Designing a nanobody against a viral thioredoxin domain

How does a binder grip a site made mostly of loops and the start of a helix? Nonpolar side chains need covering, while polar groups that give up water need new partners. The target here is a thioredoxin domain-containing protein from a viral metagenome, and the binder is a nanobody.

Target sequence: MKYHRGTEKQKSSKPITIGLVYAEWCGHCQALKPEWEKLKETLSKNKKCNIFEVEDSDVNKDAKLKSVGKKINGGSIQVNGFPTLFKILNGNVEYYNGERTFDALLKWANRTFSYGGKTRKNRRNQVTRKNRV

Starting nanobody: QVQLQESGGGLVQAGGSLRLSCAASERISGTLVLGWFRQAPGREREFLAQINWSDGSTYYAESVKDRTTISRDNAKNTVYLEMNNLNADDTGIYFCAARRYNPRQYDYEYIYWGQGTQVTVSS

In silico complex, binder last:
């Protein structure tokens, strides 16, 4: 039985990354901002979380997204609109499409397991079925 | 798909006004938002104003909202930018751009861009 020798992954010390890609002109981003600021303040006290954010016109946006995306096994961060809210955990990226309140965002950020695929049975959700290529 | 062409740039006096036009190559869909941006030498591109084509609603960058107006002429497929009380910091290339409108969760990226028109403010 062999594992990859990729023990060098995870150069970041924290297992969870919570990210936001936004734009100044974006009305939905403006509506999110007060909730996001509360989330950032709360998560700054959480030793398991990194916070990532980048504005659309940042000249370093692509480089910053590529760098944080190295935490994702076999993929990259997809930005098709604003805001894009994402979580990276255990090499997987999850995009947030739920309610944009502080409470809902905090529950999502603190979850330490991925919501699995839609399985026909509830009890299968504990198995990290993984992966798709 | 949509082609955008800016006009109305050139040399203007400090304290004066500019009026730029952006003509679309075809009838603008009610699903689009048209915007104006500018870029000064050595600086990042800056959002100025946008107008939703379907309902005419507008949004302005805070830094310029007190002296800027975006408007449209549906019959001419044209969006206008008027900016008053110009100063040297307003010098730059002004771009017209368009994006799709989505009222639900996302604002789409601006993906249709004009070539830009130079505005130079003399002291």
């Amino acid at each position: 039985m062999k594992y990859h020798r990729g023990t060098e992954k995870q150069k970041s010390s924290k297992p969870i990354t919570i990210g936001l890609v936004y734009a100044e002109w974006c009305g939905h981003c403006q509506a999110l901002k007060p909730e996001w600021e509360k989330l950032k303040e709360t998560l700054s006290k959480n030793k398991k979380c990194n916070i990532f954010e980048v504005e659309d016109s940042d000249v370093n946006k692509d480089a910053k997204l590529k760098s944080v995306g190295k935490k994702i096994n076999g993929g990259s961060i997809q930005v098709n609109g604003f805001p894009t809210l994402f979580k990276i955990l255990n090499g997987n990226v999850e995009y947030y499409n739920g309610e944009r309140t502080f409470d809902a965002l905090l529950k999502w950020a603190n979850r330490t397991f991925s919501y699995g695929g839609k399985t026909r049975k509830n009890r299968r959700n504990q198995v990290t079925r993984k992966n798709r290529v | 798909q949509v082609q955008l062409q800016e006009s109305g740039g050139g040399l203007v006096q400090a304290g004066g006004s500019l009026r730029l036009s952006c003509a679309a190559s075809e009838r603008i869909s009610g699903t689009l938002v048209l915007g104006w941006f500018r870029q000064a030498p050595g600086r990042e591109r800056e959002f100025l104003a946008q107008i939703n084509w379907s309902d005419g609603s507008t949004y302005y960058a805070e830094s310029v909202k007190d002296r800027t107006t975006i408007s449209r002429d549906n019959a001419k497929n044209t969006v206008y930018l008027e900016m008053n009380n110009l100063n040297a910091d307003d010098t730059g290339i002004y771009f017209c751009a368009a994006r799709r409108y989505n009222p639900r969760q996302y604002d789409y990226e601006y993906i249709y861009w004009g070539q830009g028109t130079q505005v130079t403010v003399s002291s």

All structures and binding outcomes here are computed, and none is measured. Numbering runs sequentially along each chain, without an antibody scheme, and residues belong to the binder unless marked as the target's.

Initially, framework residues F37 and F47 join CDR2 and CDR3 around target W25, and CDR3 also reaches target H28 and F82. Each design is built on and compared with the baseline, the best design so far.

1. D107N alters a CDR3 aspartate that lies against target W25 and C26 and hydrogen-bonds to the backbone of target G27, H28 and F82. Predicted binding is greatly reduced, and no reliable complex emerges. Target G27 and H28 begin a helix, where free backbone NH groups favor a negative partner, so a neutral amide is probably a poor substitute for the carboxylate.

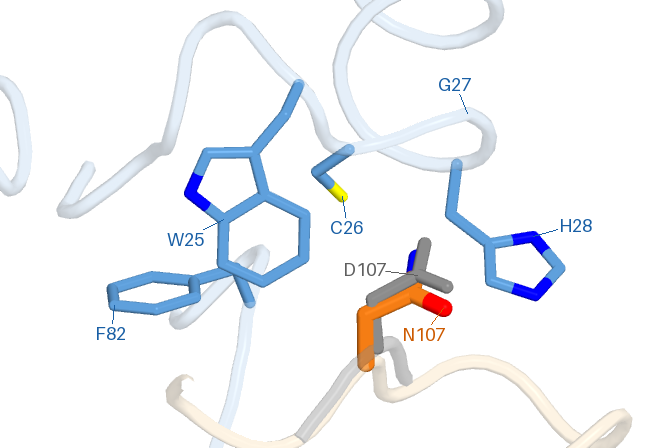
D107N beside target W25, C26, G27, H28 and F82, with the old side chain gray, the new one orange and the target blue. Dashes in these pictures mark polar contacts in a single prediction; the discussion ignores those that don't recur across predictions.

2. E109F and Y110I change two CDR3 neighbors: E109 touches target F82 near the like-charged target D56, and Y110 rests on target W25. The result is a large predicted loss. The binder cannot be placed confidently; either added bulk at 109 or the missing ring at 110 could be responsible.

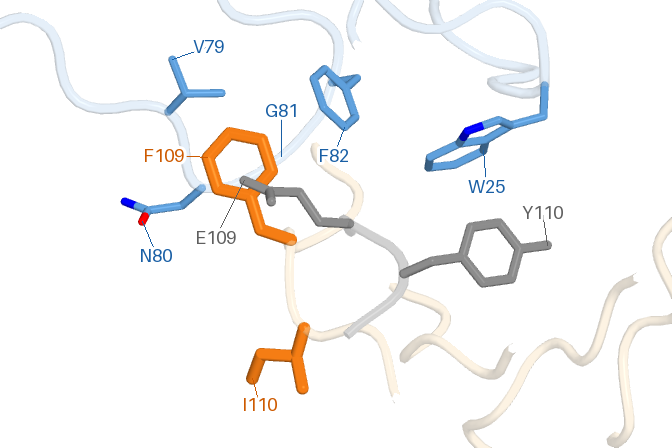
E109F and Y110I overlaid on the baseline pose, with target W25, N80 and F82.

3. R104G removes a CDR3 side chain that only grazes target H28. Predicted binding is improved, and this becomes the baseline. The G104 backbone now hydrogen-bonds to target H28, while N102 loses its bond to that residue and Q105 loses its bond to target N97. Shedding the arginine may let the loop settle differently against the histidine.

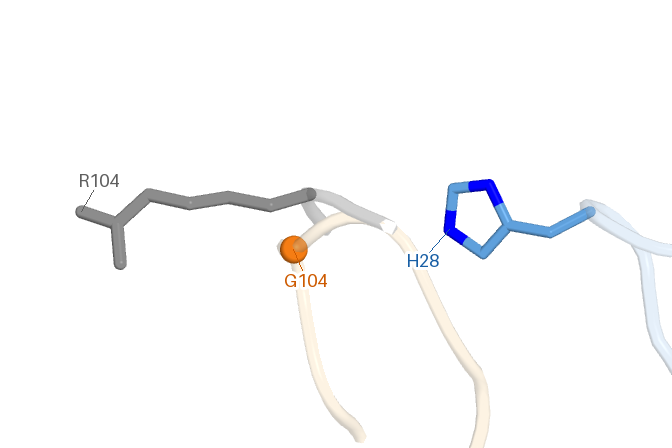
R104G beside target H28.

4. T31N, Y59R and Y106M span all three CDRs. T31 has no lasting contact, Y59 lies against target W25 and hydrogen-bonds to target Q30, and Y106 covers target G81 and F82. Predicted affinity is much lower. Without a dependable model of the complex, the contacts cannot say why.

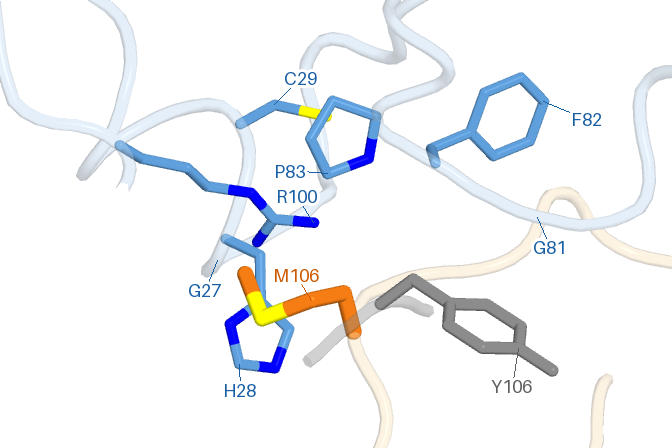
Y106M overlaid on the baseline pose, with target H28, G81, F82 and P83.

5. Y59R and Y106M replace the same two tyrosines, by target W25 and F82 respectively, while T31 stays. Again the predicted loss is large, with no well-defined complex. T31N is therefore unnecessary for the loss, which points to one or both tyrosine replacements.

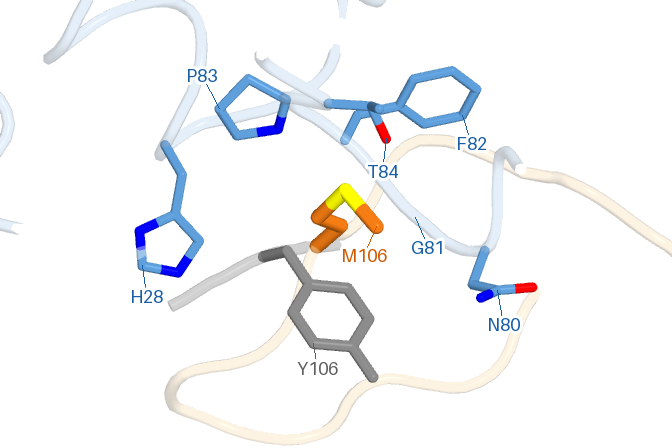
Y106M overlaid on the baseline pose, with target H28 and N80 through T84.

6. N52R, Y59R and E109P alter a CDR2 residue without stable contacts, the tyrosine by target W25 and Q30, and the glutamate on target F82. Predicted affinity is higher, and all three mutations carry forward. R52 makes no lasting contact, R59 only brushes the target, and P109 keeps the contact with target F82 as Y106 loses it. The R45 backbone gains a hydrogen bond to target S57. Proline may help by stiffening CDR3 and removing repulsion from target D56, though its share is not isolated. Since R59 is tolerated here, Y106M becomes the likelier cause in designs 4 and 5.

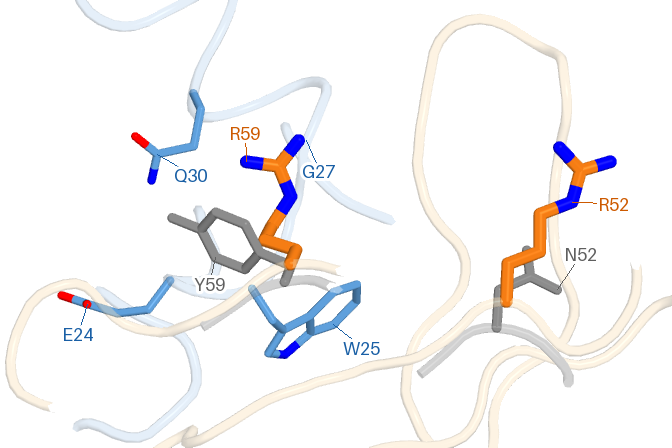
Y59R and N52R with target E24, W25, G27 and Q30.

7. P109M exchanges the proline on target F82 for a flexible chain. Predicted binding is reduced, so proline stays. M109 reaches target N80 as well as F82, but the Q105 backbone loses a hydrogen bond to target H28. Loop shape may matter more here than extra contact.

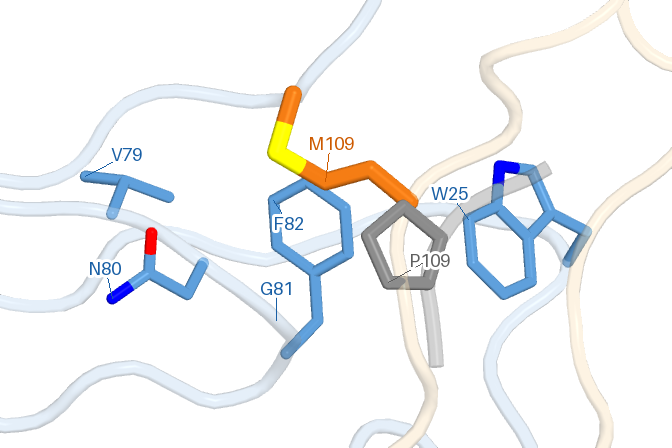
P109M with target W25, N80 and F82.

8. G104Q and Y110H change the glycine bonded to target H28 and the tyrosine on target W25. The pair gives a predicted gain and becomes the baseline. Both contacts persist, N102 and Q105 recover their bonds to target H28 and N97, and F47 reaches target E24. E44 no longer sits by the like-charged target D58, although R45 loses its bond to target S57. A broader adjustment of the interface may explain the gain, and neither mutation can be credited alone.

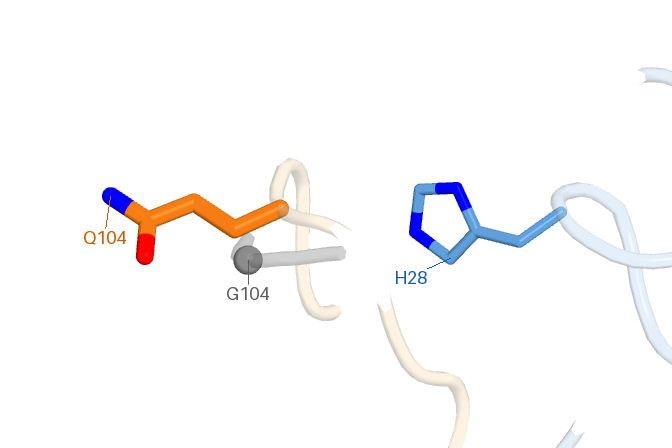
G104Q beside target H28.

9. R99K, Y106P and Y108R all lie in CDR3. R99 rests on target W25, Y106 touches target P83 and hydrogen-bonds to target N97, and Y108 covers target N80 and G81. Predicted affinity is far lower, and the binder's position becomes uncertain. Removing two rings and constraining the backbone beside D107 plausibly disrupts the loop.

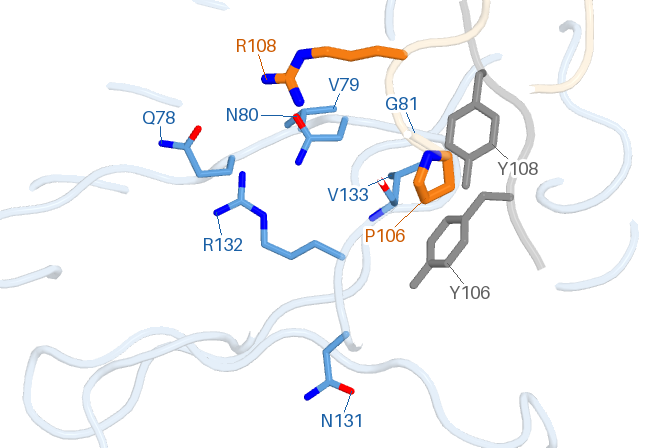
Y106P and Y108R overlaid on the baseline pose, with target N80, G81 and V133.

10. R59P, Y106S and D107E replace the arginine on target W25 and Q30, the tyrosine by target P83 and N97, and the aspartate at the helix start. A large predicted loss follows. P59 loses steady contact, and S106 only skims the surface. E107 keeps its packing and its backbone bond to target F82, but not the bonds to target G27 and H28. Together with design 1, this suggests that both charge and length matter at 107, though the other mutations may contribute.

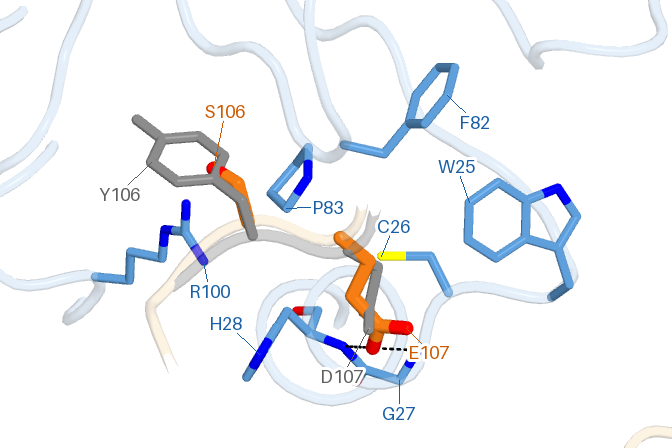
D107E and Y106S with target W25, G27, H28, F82 and P83.

11. R99K and Y106F alter the arginine on target W25 and the tyrosine bonded to target N97. Predicted binding is sharply reduced, leaving no trustworthy complex. Lysine keeps the charge but lacks the flat guanidinium that can stack on tryptophan, while phenylalanine keeps the ring but lacks the hydroxyl. Either difference could matter.

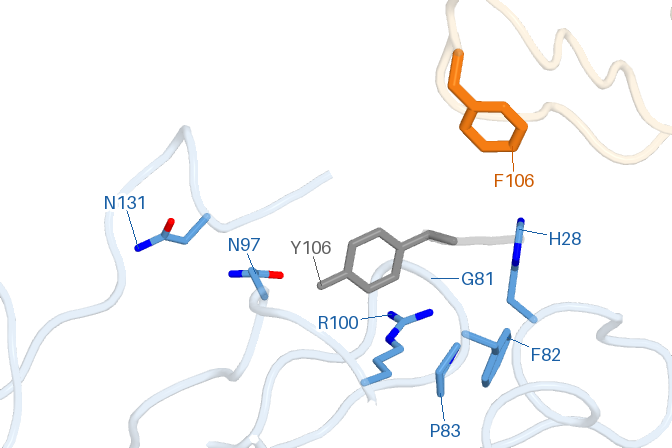
Y106F overlaid on the baseline pose, with target P83, N97 and R100.

12. R99Q, Y106F and H110K change two residues flanking target W25 and the tyrosine by target P83 and N97. Predicted affinity is much lower. No convincing arrangement is found, perhaps because the tryptophan loses two flat neighbors as position 106 loses its hydroxyl.

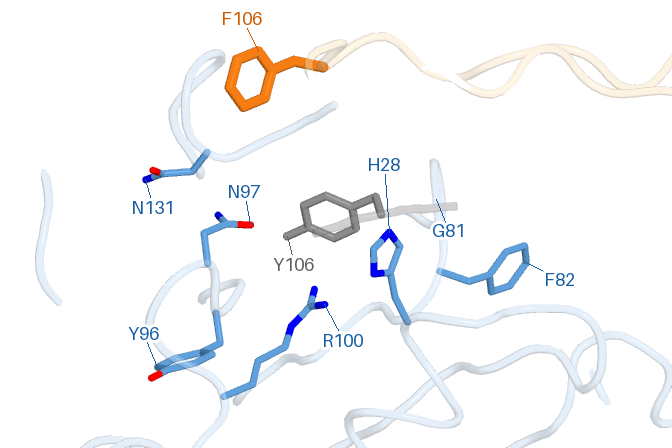
Y106F overlaid on the baseline pose, with target F82, Y96 and N97.

13. Q50I and N102A replace a CDR2 glutamine bonded to the backbone of target W25 and a CDR3 asparagine whose own backbone bonds to target H28. The predicted loss is large, and the binding geometry is unresolved. Isoleucine's side chain cannot hydrogen-bond, which makes Q50I a plausible cause, but N102A could also reshape CDR3.

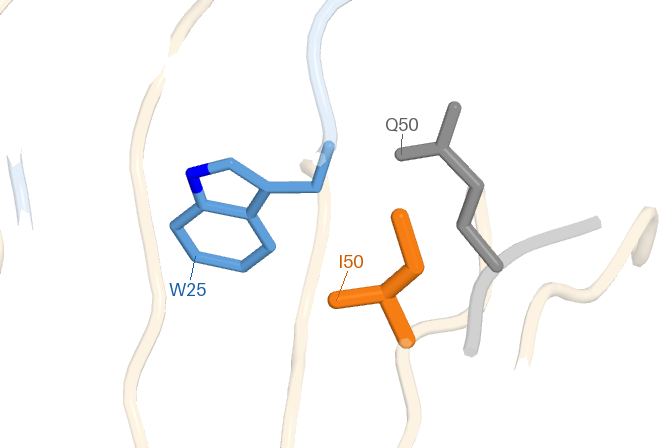
Q50I beside target W25.

14. R99I and Y108G change the arginine on target W25 and the ring covering target N80 and G81. Predicted binding is greatly reduced, with no reliable placement. A branched chain may fit the tryptophan poorly, and glycine may both remove packing and loosen the loop.

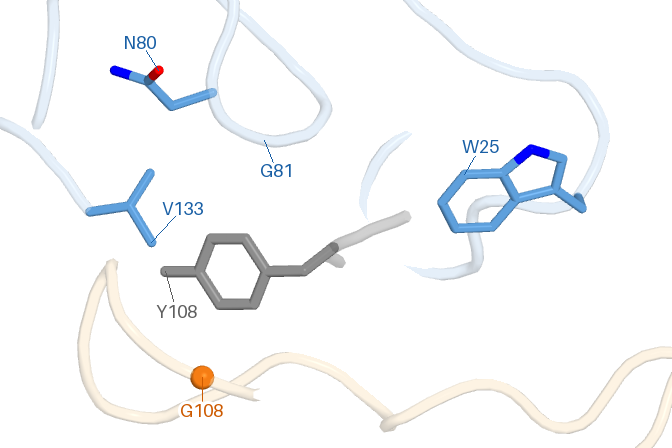
Y108G overlaid on the baseline pose, with target W25, N80, G81 and V133.

15. R99S and Y106D shorten the side chains that meet target W25 and target P83 and N97, respectively. They bring a large predicted loss and an uncertain complex. Short polar groups probably cannot cover the same surfaces.

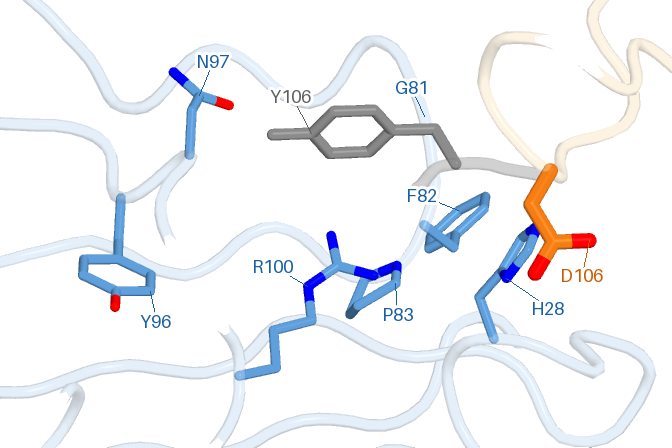
Y106D overlaid on the baseline pose, with target P83, N97 and R100.

Design 8 is the best overall, with a confidently modelled interface and much higher predicted affinity than the start. Its net mutations are N52R, Y59R, R104Q, E109P and Y110H.

Final nanobody: QVQLQESGGGLVQAGGSLRLSCAASERISGTLVLGWFRQAPGREREFLAQIRWSDGSTRYAESVKDRTTISRDNAKNTVYLEMNNLNADDTGIYFCAARRYNPQQYDYPHIYWGQGTQVTVSS

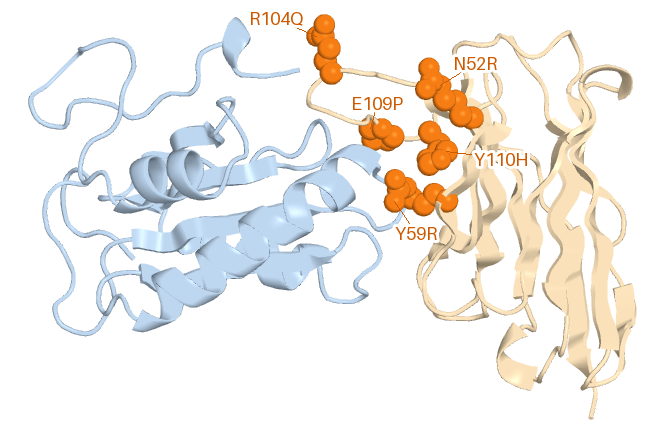
The final complex, with the target pale blue, the binder pale orange and side chains that differ from the start as orange spheres.

The predictions favor a short, negatively charged aspartate at 107, facing the target's helix start, and an enclosure for target W25 built from F37, F47, R59, R99 and a ring at 110, with Q50 bonding to the tryptophan's backbone. They also favor tyrosines at 106 and 108 along target N80 through P83. Every design changing Q50, R99, Y106 or Y108 shows a large predicted loss, although none of these residues is changed alone.

There is more freedom at 52, 59 and 104, the last of which bonds through its backbone and accepts glycine or glutamine. At 109, proline is preferred to methionine. The predictions argue against neutralizing D107, stripping flat side chains from around target W25, or assuming that a chemically similar residue will preserve a contact.